# Substitutions in an antibody Fv modelled against Bacillus subtilis YdbC

The binder covers a surface of YdbC, an uncharacterized Bacillus subtilis protein, where a helical stretch rich in acidic side chains lies beside strands bearing hydrophobic residues and a lysine. It is an antibody Fv, and residues are numbered sequentially along each chain. All structures and outcomes here come from computation, and none is measured.

Target sequence: MLIKKMICEVDAANAEAFAKAQSQWEALSHISGFIKQAGGWRKTIDEPLTAEIISVWENREAYDHFMENEHDSIYEENDQKAVILSIEVTVYEEDKPFVHDLLHNPDIRYEPNWTVLKA

Starting Fv: VH: EVQLVQSGAEVKKPGASVKVSCKASGYTFTSYSIHWVRQAPGQGLEWIGGIINDTGNTFYRRKFQGRVTMTADTSTSTVYMELSSLRSEDTAVYYCARKPFGGAYFDYWGQGTLVTVSS VL: DVQVTQSPSSLSASVGDRVTITCRSSESILHLEYGNRLSWYLHKPGKAPQLLIYEASTRASGVPDRFSGSGSGTDFTLTISSLQPEDFATYYCQQKYFHTFTFGQGTKVEIK

Predicted starting complex, target first:
């Protein structure tokens, strides 16, 4: 399976705007090869705030197809770039048995509205 | 062996349309996009647009929007570019070129098709 | 629209010279996952363009070591360390920004 991990630093003043933008990815549920996405805030009180988002894909081909066709339109519509101080993206392969733990990190306070499941 | 083979040279009058074909072989046609690039006499390379071969999704340079139509036929592994309302400044060599998903580069090119627009 | 500007528009050089061509983008073309969305091509009359460098610095298969690319974000350079007779051609940079592609205006490298 292919894992995309995003770590975003966000000013507290922009936390609500970021959360709104991140909640607008429901179109993923209909994308071929998408499996699920979840995320939330790190439980620290430190500033700036840190959001972590994991998305899970069947394989690299499905992910690259999504990035080629759908990603940029959704990203532009959500205006998400404007509210992020910094972003780190890691894309890697992971075995299916380990994916559950990636999506249930005890250091993350999950946001239900950021969860997208395959339809 | 990857090959892109284009249709032959065309001579057209102003106001007409031209349809150029690009037949792909030696790779999985539906796993790539095909783009069209032209070079007018004494000018540089100019991107016209591209098509995602499996979905039929197209992206056109703004100056060609409304005059260009690209289609893909997966059964024959062939892409077509139709340019309408031809003008003398549309005289150029037209290339098709392949792009891998996730890439920002054209790795294989057709031989080029000369389109001459003259009264 | 994102624009790219090449410099110089033309140059004259001798076999064995080091040649440097620059490409400047009006917007950063560094993609968070895919890297710098910048490629270099060689183009000779009567032939299709040939990919030399992609992702700013990666040589395409079969491209000689004398070709190298560098830069990030907005400023990019193609270097030919020792010019050979077959290198006299026009060179183009090309960027991708979202769904659109733009070529530089080209740099003609001529024999001195």
């Amino acid at each position: 399976m292919l894992i995309k991990k995003m770590i975003c630093e966000v000013d507290a003043a922009n936390a609500e705007a970021f959360a709104k933008a991140q909640s607008q990815w429901e179109a993923l549920s209909h994308i071929s090869g998408f499996i699920k996405q979840a995320g939330g805030w790190r439980k620290t009180i430190d500033e700036p705030l840190t959001a972590e988002i994991i998305s899970v894909w069947e394989n690299r081909e499905a992910y690259d197809h999504f990035m080629e066709n759908e990603h940029d339109s959704i990203y532009e519509e959500n205006d998400q770039k404007a509210v992020i101080l910094s972003i780190e993206v890691t894309v890697y392969e992971e075995d299916k048995p380990f994916v559950h733990d990636l999506l249930h990190n005890p250091d993350i306070r999950y946001e239900p509205n950021w969860t997208v499941l395959k339809a | 062996e990857v090959q892109l083979v284009q249709s032959g040279a065309e001579v057209k009058k102003p106001g007409a349309s031209v349809k150029v074909s690009c037949k792909a072989s030696g790779y999985t046609f539906t796993s790539y996009s095909i783009h069209w690039v032209r070079q007018a006499p004494g000018q540089g390379l100019e991107w016209i647009g591209g098509i995602i071969n499996d979905t039929g999704n197209t992206f056109y340079r703004r100056k060609f929007q409304g005059r260009v139509t690209m289609t893909a036929d997966t059964s024959t592994s062939t892409v077509y570019m139709e340019l309408s309302s031809l003008r003398s400044e549309d005289t150029a060599v037209y290339y098709c070129a392949r792009k891998p998903f996730g890439g920002a580069y054209f790795d294989y090119w057709g031989q080029g098709t000369l389109v001459t627009v003259s009264s | 629209d994102v624009q790219v500007t090449q410099s110089p528009s033309s140059l004259s050089a001798s076999v064995g010279d080091r040649v440097t061509i620059t490409c400047r983008s009006s917007e950063s073309i560094l993609h968070l996952e895919y890297g710098n969305r910048l490629s270099w091509y060689l183009h000779k009359p009567g032939k299709a363009p040939q990919l030399l460098i992609y992702e700013a610095s990666t040589r395409a298969s079969g491209v000689p070591d004398r070709f190298s690319g560098s830069g990030s974000g907005t400023d990019f350079t193609l270097t030919i360390s020792s010019l050979q007779p077959e290198d006299f051609a026009t060179y183009y940079c090309q960027q991708k920004y979202f769904h659109t592609f733009t070529f530089g205006q080209g740099t003609k490298v001529e024999i001195k």

In the starting model, the heavy chain meets target D64, H65, E68 and N69. On the light chain, CDR-L1 reaches the strands at target K4, I87 and V89, while CDR-L3 rests against target D72 and E76. Each variant is built from and compared with the current lead, initially this Fv.

## Heavy T55H

The heavy T55H change seems to hurt predicted binding. The threonine, in CDR-H2, hydrogen-bonds to target N69, whereas the histidine variant cannot be placed reliably on the target. A bulky ring may be unable to reproduce the bond made by a short hydroxyl side chain. Threonine is retained.

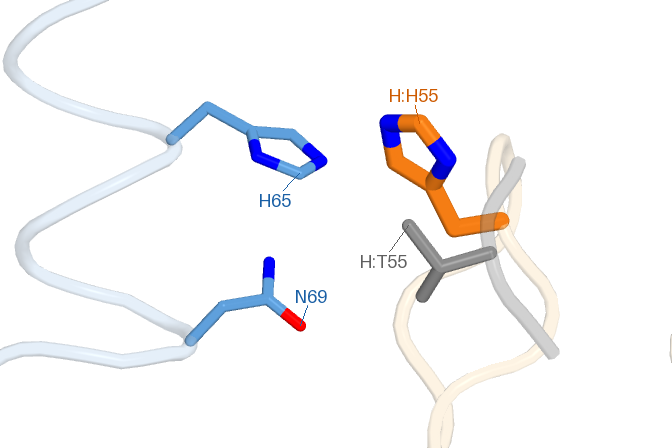
Heavy T55H is shown with target H65 and N69, with the old side chain gray, the new one orange and target residues blue. In every panel, a dashed line is a polar contact in that particular model; the description keeps to bonds found in a majority of the models.

## Light Y34N and H99R

Light Y34N with H99R appears detrimental to modelled binding. In the current lead, light Y34 of CDR-L1 hydrogen-bonds to target D64 and lies against target M67, and light H99 of CDR-L3 rests on target D72. The variant has no dependable pose, and the loss cannot be assigned to either substitution. Neither is kept.

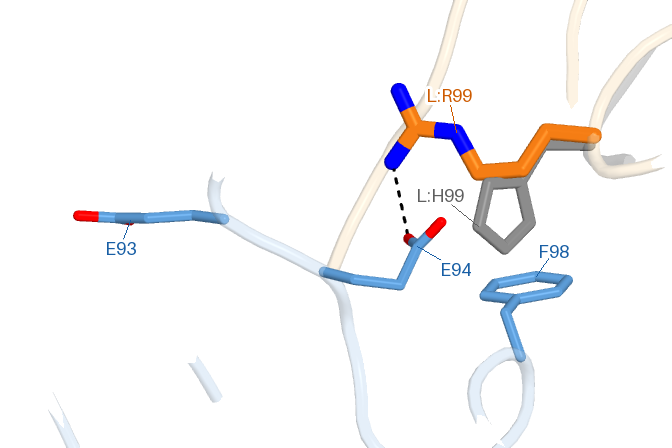
Light H99R is shown with target E93, E94 and F98, with the old binder laid onto the new pose.

## Heavy D54Y and F101Q

With heavy D54Y and F101Q in place, the Fv is expected to bind more loosely. Heavy D54 hydrogen-bonds to target H65, and heavy F101 in CDR-H3 lies across target D64, H65 and E68. Losing the carboxylate or the flat ring could undermine this patch, but the new geometry is too uncertain to tell. The current lead stands.

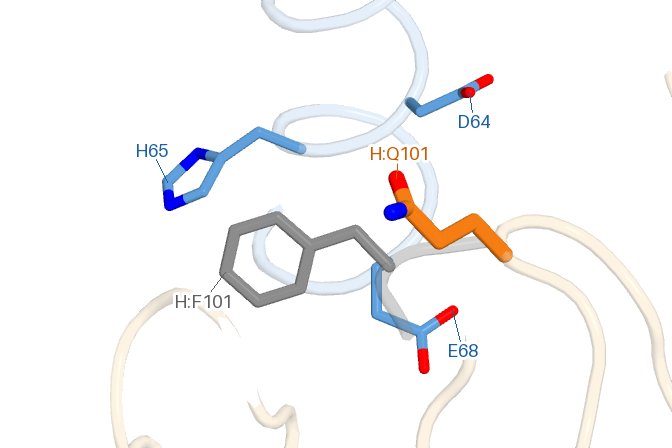
Heavy F101Q is shown with target D64, H65 and E68.

## Light H31D and H99R

In our computational screen, light H31D with H99R is predicted to weaken binding. Light H31 only grazes target M67, and light H99 contacts target D72. Arginine might seem a natural partner for that aspartate, yet no trustworthy complex emerges. Its length, or the added negative charge at light 31 near an acidic helix, may be responsible. The pair is dropped.

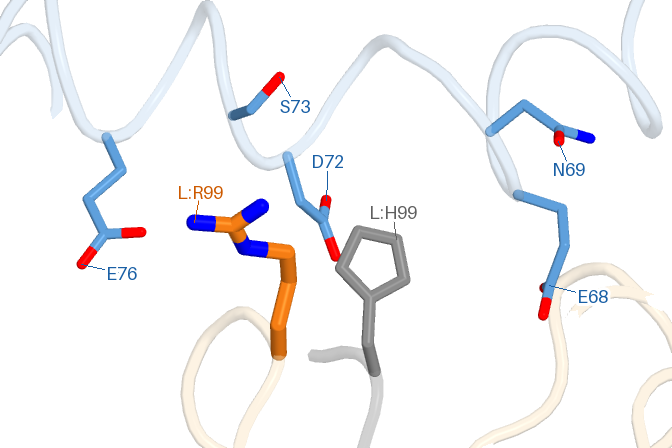
Light H99R is shown with target E68, N69, D72, S73 and E76.

## Heavy P100I and light Y34G

Together, heavy P100I and light Y34G seem to do little to predicted binding. The proline has no stable target contact, and isoleucine merely brushes target E68. Glycine gives up the tyrosine's contacts with target D64 and M67, and the pose shifts.

Heavy S33 gains a hydrogen bond to target E68, light E27 a salt bridge to target K81, and light H31 a backbone hydrogen bond to target Y75. Meanwhile heavy F101 leaves target D64, and light E33 loses its hydrogen bond to target Y63. These changes may cancel, and the current lead is unchanged.

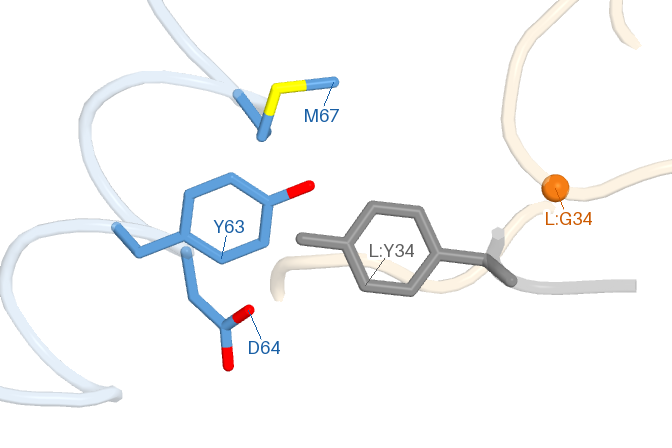
Light Y34G is shown with target Y63, D64 and M67.

## Light H31N and H99R

Light H31N with H99R appears unfavorable for computed binding and is not kept. The histidines touch target M67 faintly and target D72 more fully, while their replacements cannot be located with confidence. Asparagine is neutral, so negative charge at light 31 cannot explain this loss. H99R is common to three unfavorable pairs, which casts suspicion on it without isolating it.

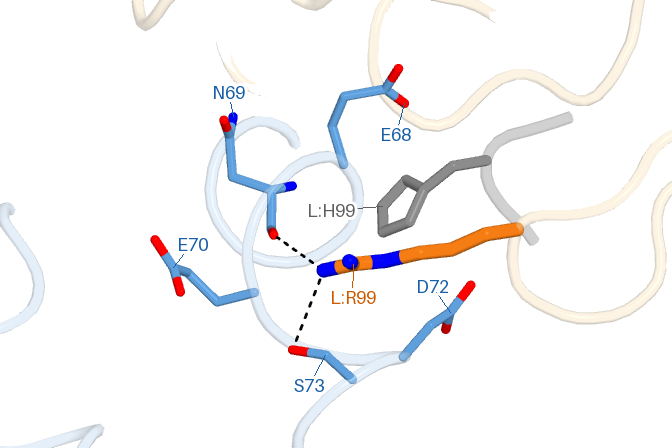
Light H99R is shown with target E68, N69, E70, D72 and S73.

## Light E33I

Once light E33I is introduced, the Fv is predicted to hold the target more loosely. The glutamate forms a salt bridge with target K4, hydrogen-bonds to target Y63 and lies against target V89 and V91. Isoleucine could suit the valines but offers neither polar interaction, which may be why no convincing pose results. Glutamate stays.

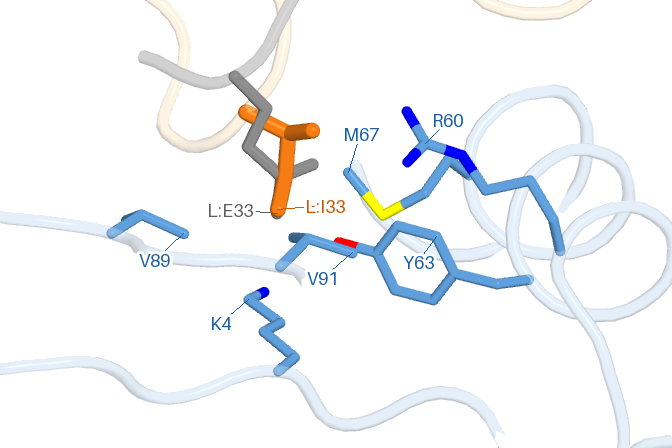
Light E33I is shown with target K4, R60, Y63, M67, V89 and V91.

## Light Y34G

In our screen, light Y34G alone is predicted to strengthen binding. The tyrosine's contacts with target D64 and M67 give way to a glancing touch on target V89, and the Fv shifts. Light L30 forms a backbone-to-backbone hydrogen bond with target I87, light H31 a backbone hydrogen bond to target Y75, and heavy S33 a hydrogen bond to target E68. The bonds from heavy N57 to target N69 and from light E33 to target Y63 are lost.

Removing the ring plausibly lets CDR-L1 settle against the strands. The earlier neutral pair suggests that heavy P100I offsets this benefit. This variant becomes the current lead.

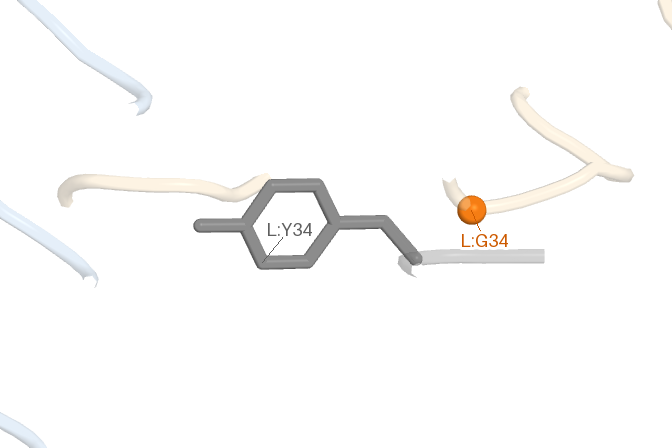
Light Y34G is shown with the old binder laid onto the new pose and no target residue close enough to draw.

## Heavy I52V and F101H

The heavy I52V and F101H changes seem to help predicted binding. In CDR-H2, the shorter valine keeps contact with target E68 but releases target N69. Histidine remains against target D64 and E68 but no longer covers target H65. Heavy N57 recovers its hydrogen bond to target N69, while light Y97 loses contact with target K81.

A polar ring may suit the acidic surroundings better than phenylalanine, and valine may leave room for heavy N57, but the effects are not separated. Both substitutions enter the current lead.

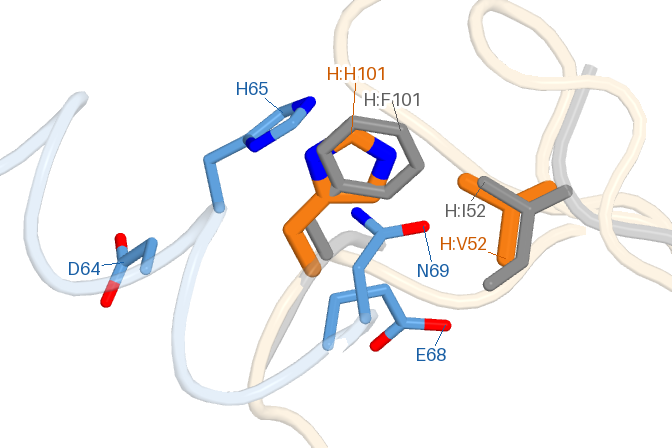
Heavy F101H and I52V are shown with target D64, H65, E68 and N69.

## Heavy V52I and light L32P

Heavy V52I with light L32P appears inconsequential for modelled binding. Isoleucine regains contact with target N69. Where light L32 rests on target Y75, proline also reaches target M6 and H71 and makes a backbone hydrogen bond to target K4.

Gains elsewhere include a salt bridge from light E27 to target K81, but the bonds from heavy S33 to target E68 and from light L30 to target I87 disappear. The interface seems to exchange contacts of similar worth, and the pair is not carried forward.

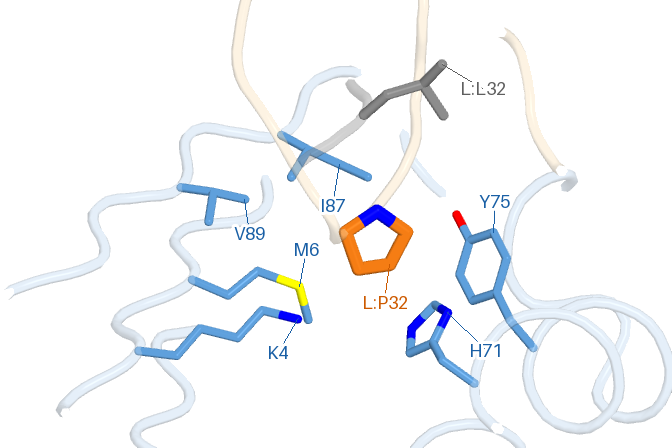
Light L32P is shown with target K4, M6, H71, Y75, I87 and V89, with the old binder laid onto the new pose.

## Heavy Y105W

With heavy Y105W, the Fv is expected to bind about as before. Neither aromatic residue at this CDR-H3 position engages the target consistently. CDR-L1 contacts rearrange, with light S28 gaining a backbone hydrogen bond to target K81 and light L30 losing its bond to target I87, among other exchanges. The current lead keeps tyrosine.

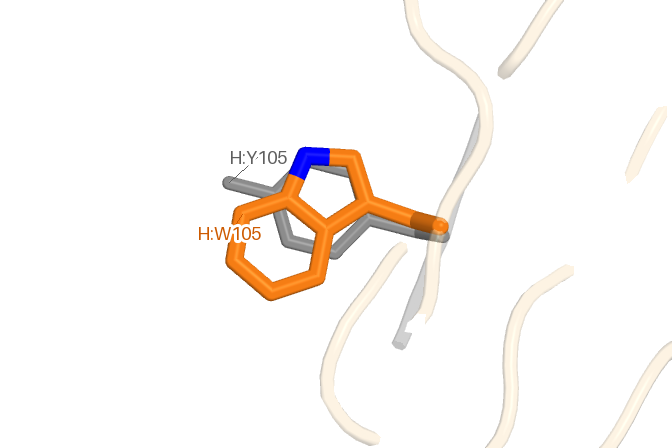
Heavy Y105W is shown with no target residue close enough to draw.

## Heavy I34M and light L38F

Our screen predicts that heavy I34M with light L38F strengthens binding. These positions, in CDR-H1 and CDR-L1, make no persistent target contact before or after substitution. Light S28 gains a backbone hydrogen bond to target K81, while light L30 loses its bond to target I87 and light H31 its contact with target K81.

The contacts do not explain the gain, since similar changes accompany the neutral heavy Y105W. Altered packing beneath the loops is one possibility. Both substitutions join the current lead.

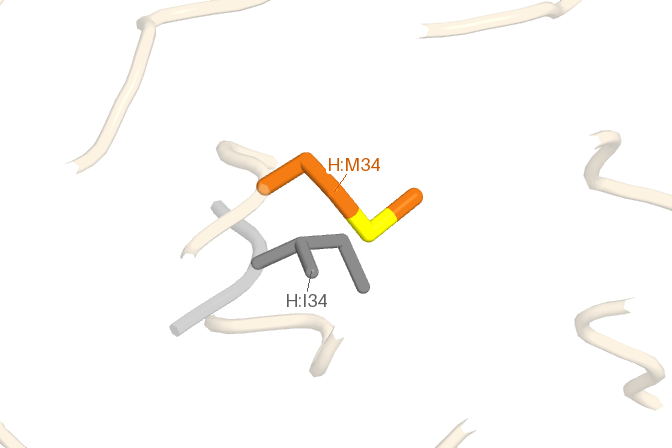
Heavy I34M is shown with no target residue close enough to draw.

## Light H31S and F98Q

The light H31S and F98Q changes seem to hurt predicted binding severely. In the current lead, light H31 lies along target residues I84 to I87 and hydrogen-bonds to the backbone of target I84 and L85. Light F98 spreads over target D72, Y75 and E76. Without these rings no credible pose is found, probably because much contact surface is lost, although their separate shares are unknown. Both rings are retained.

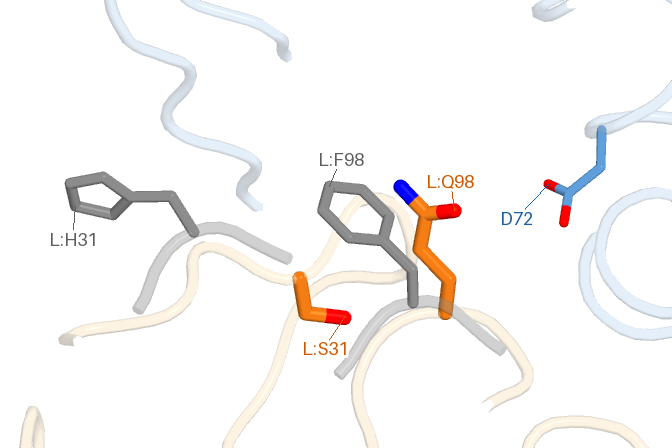
Light H31S and F98Q are shown with target D72, with the old binder laid onto the new pose.

## Heavy K99I

Heavy K99I appears strongly detrimental to computed binding. This CDR-H3 lysine forms a salt bridge with target E68, and the isoleucine variant yields no reliable complex. A hydrocarbon side chain would leave the carboxylate without its countercharge, so the result suggests that the salt bridge is an anchor. Lysine stays.

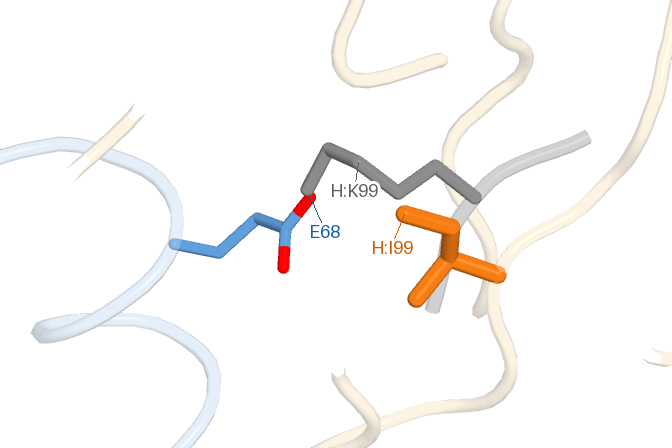
Heavy K99I is shown with target E68.

## Light S28D and F98Y

Carrying light S28D and F98Y, the Fv is predicted to bind much as before. Light 28 keeps its backbone hydrogen bond to target K81, an interaction that need not depend on the side chain. Tyrosine still covers target D72 and E76, though not Y75, and light E33 gains contact with target K4, M6 and Y75. Preserving an aromatic ring may account for the tolerance. The current lead is unchanged.

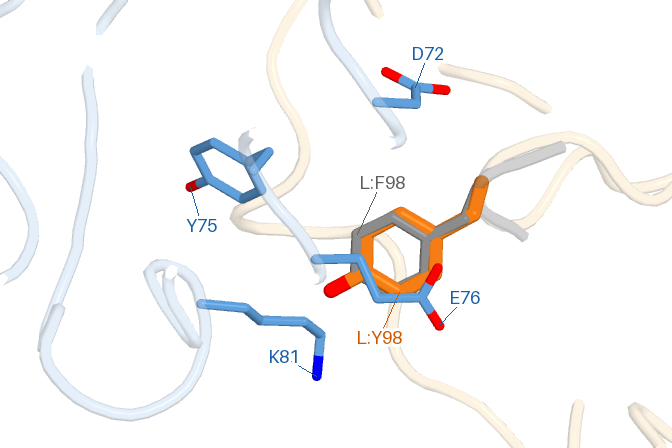
Light F98Y is shown with target D72, Y75, E76 and K81.

## Heavy G103H

In our screen, heavy G103H is predicted to weaken binding. The CDR-H3 glycine skims target E68, and histidine adds only marginal contacts with target R60 and D64. Light S28 loses its bond to target K81, although other CDR-L1 contacts form, including a salt bridge from light E27 to that lysine. The contacts give no clear cause, but the loop may need glycine's small size or flexibility. The substitution is dropped.

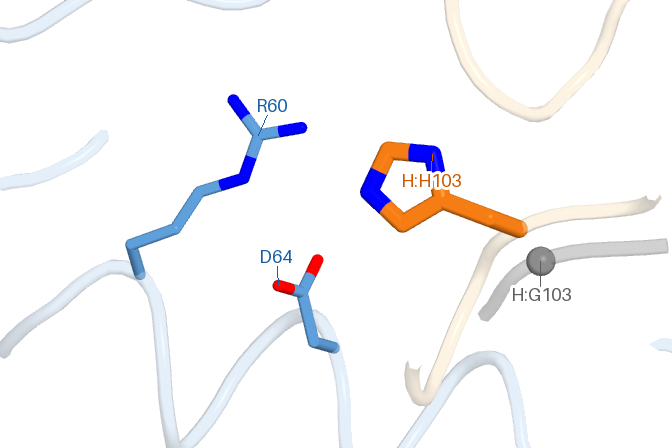
Heavy G103H is shown with target R60 and D64.

## Final design

The best design combines heavy I34M, I52V and F101H with light Y34G and L38F. It is predicted to bind far better than the starting Fv, and its interface is modelled with confidence.

Final Fv: VH: EVQLVQSGAEVKKPGASVKVSCKASGYTFTSYSMHWVRQAPGQGLEWIGGIVNDTGNTFYRRKFQGRVTMTADTSTSTVYMELSSLRSEDTAVYYCARKPHGGAYFDYWGQGTLVTVSS VL: DVQVTQSPSSLSASVGDRVTITCRSSESILHLEGGNRFSWYLHKPGKAPQLLIYEASTRASGVPDRFSGSGSGTDFTLTISSLQPEDFATYYCQQKYFHTFTFGQGTKVEIK

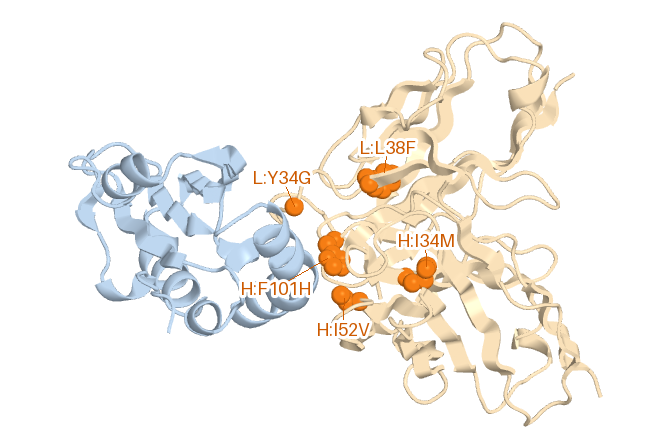
The final complex is shown with the target pale blue, the binder pale orange and side chains that differ from the start as orange spheres.

## What this surface favors in a binder

Along the acidic helical stretch, the predictions favor positive charges and compact polar groups. Target E68 pairs with heavy K99 and takes hydrogen bonds from heavy S33 and the heavy G102 backbone, with heavy V52 and H101 alongside. Heavy D54 bonds to target H65, and heavy T55 and N57 to target N69. Target D72 pairs with light R37 and K96 and is covered by light H99 and an aromatic ring at light 98.

Toward the strands, the models favor histidine at light 31, glutamate at light 33 opposite target K4, and glycine at light 34. Heavy M34 and light F38 are favored as a pair, apparently indirectly.

The predictions argue against hydrophobic replacement of heavy K99 or light E33, against a bulky residue such as histidine at heavy 55 or 103, and against removing the rings at light 31 and 98 together. Light H99R, heavy D54Y and heavy F101Q are also suspect, although the evidence comes only from paired substitutions.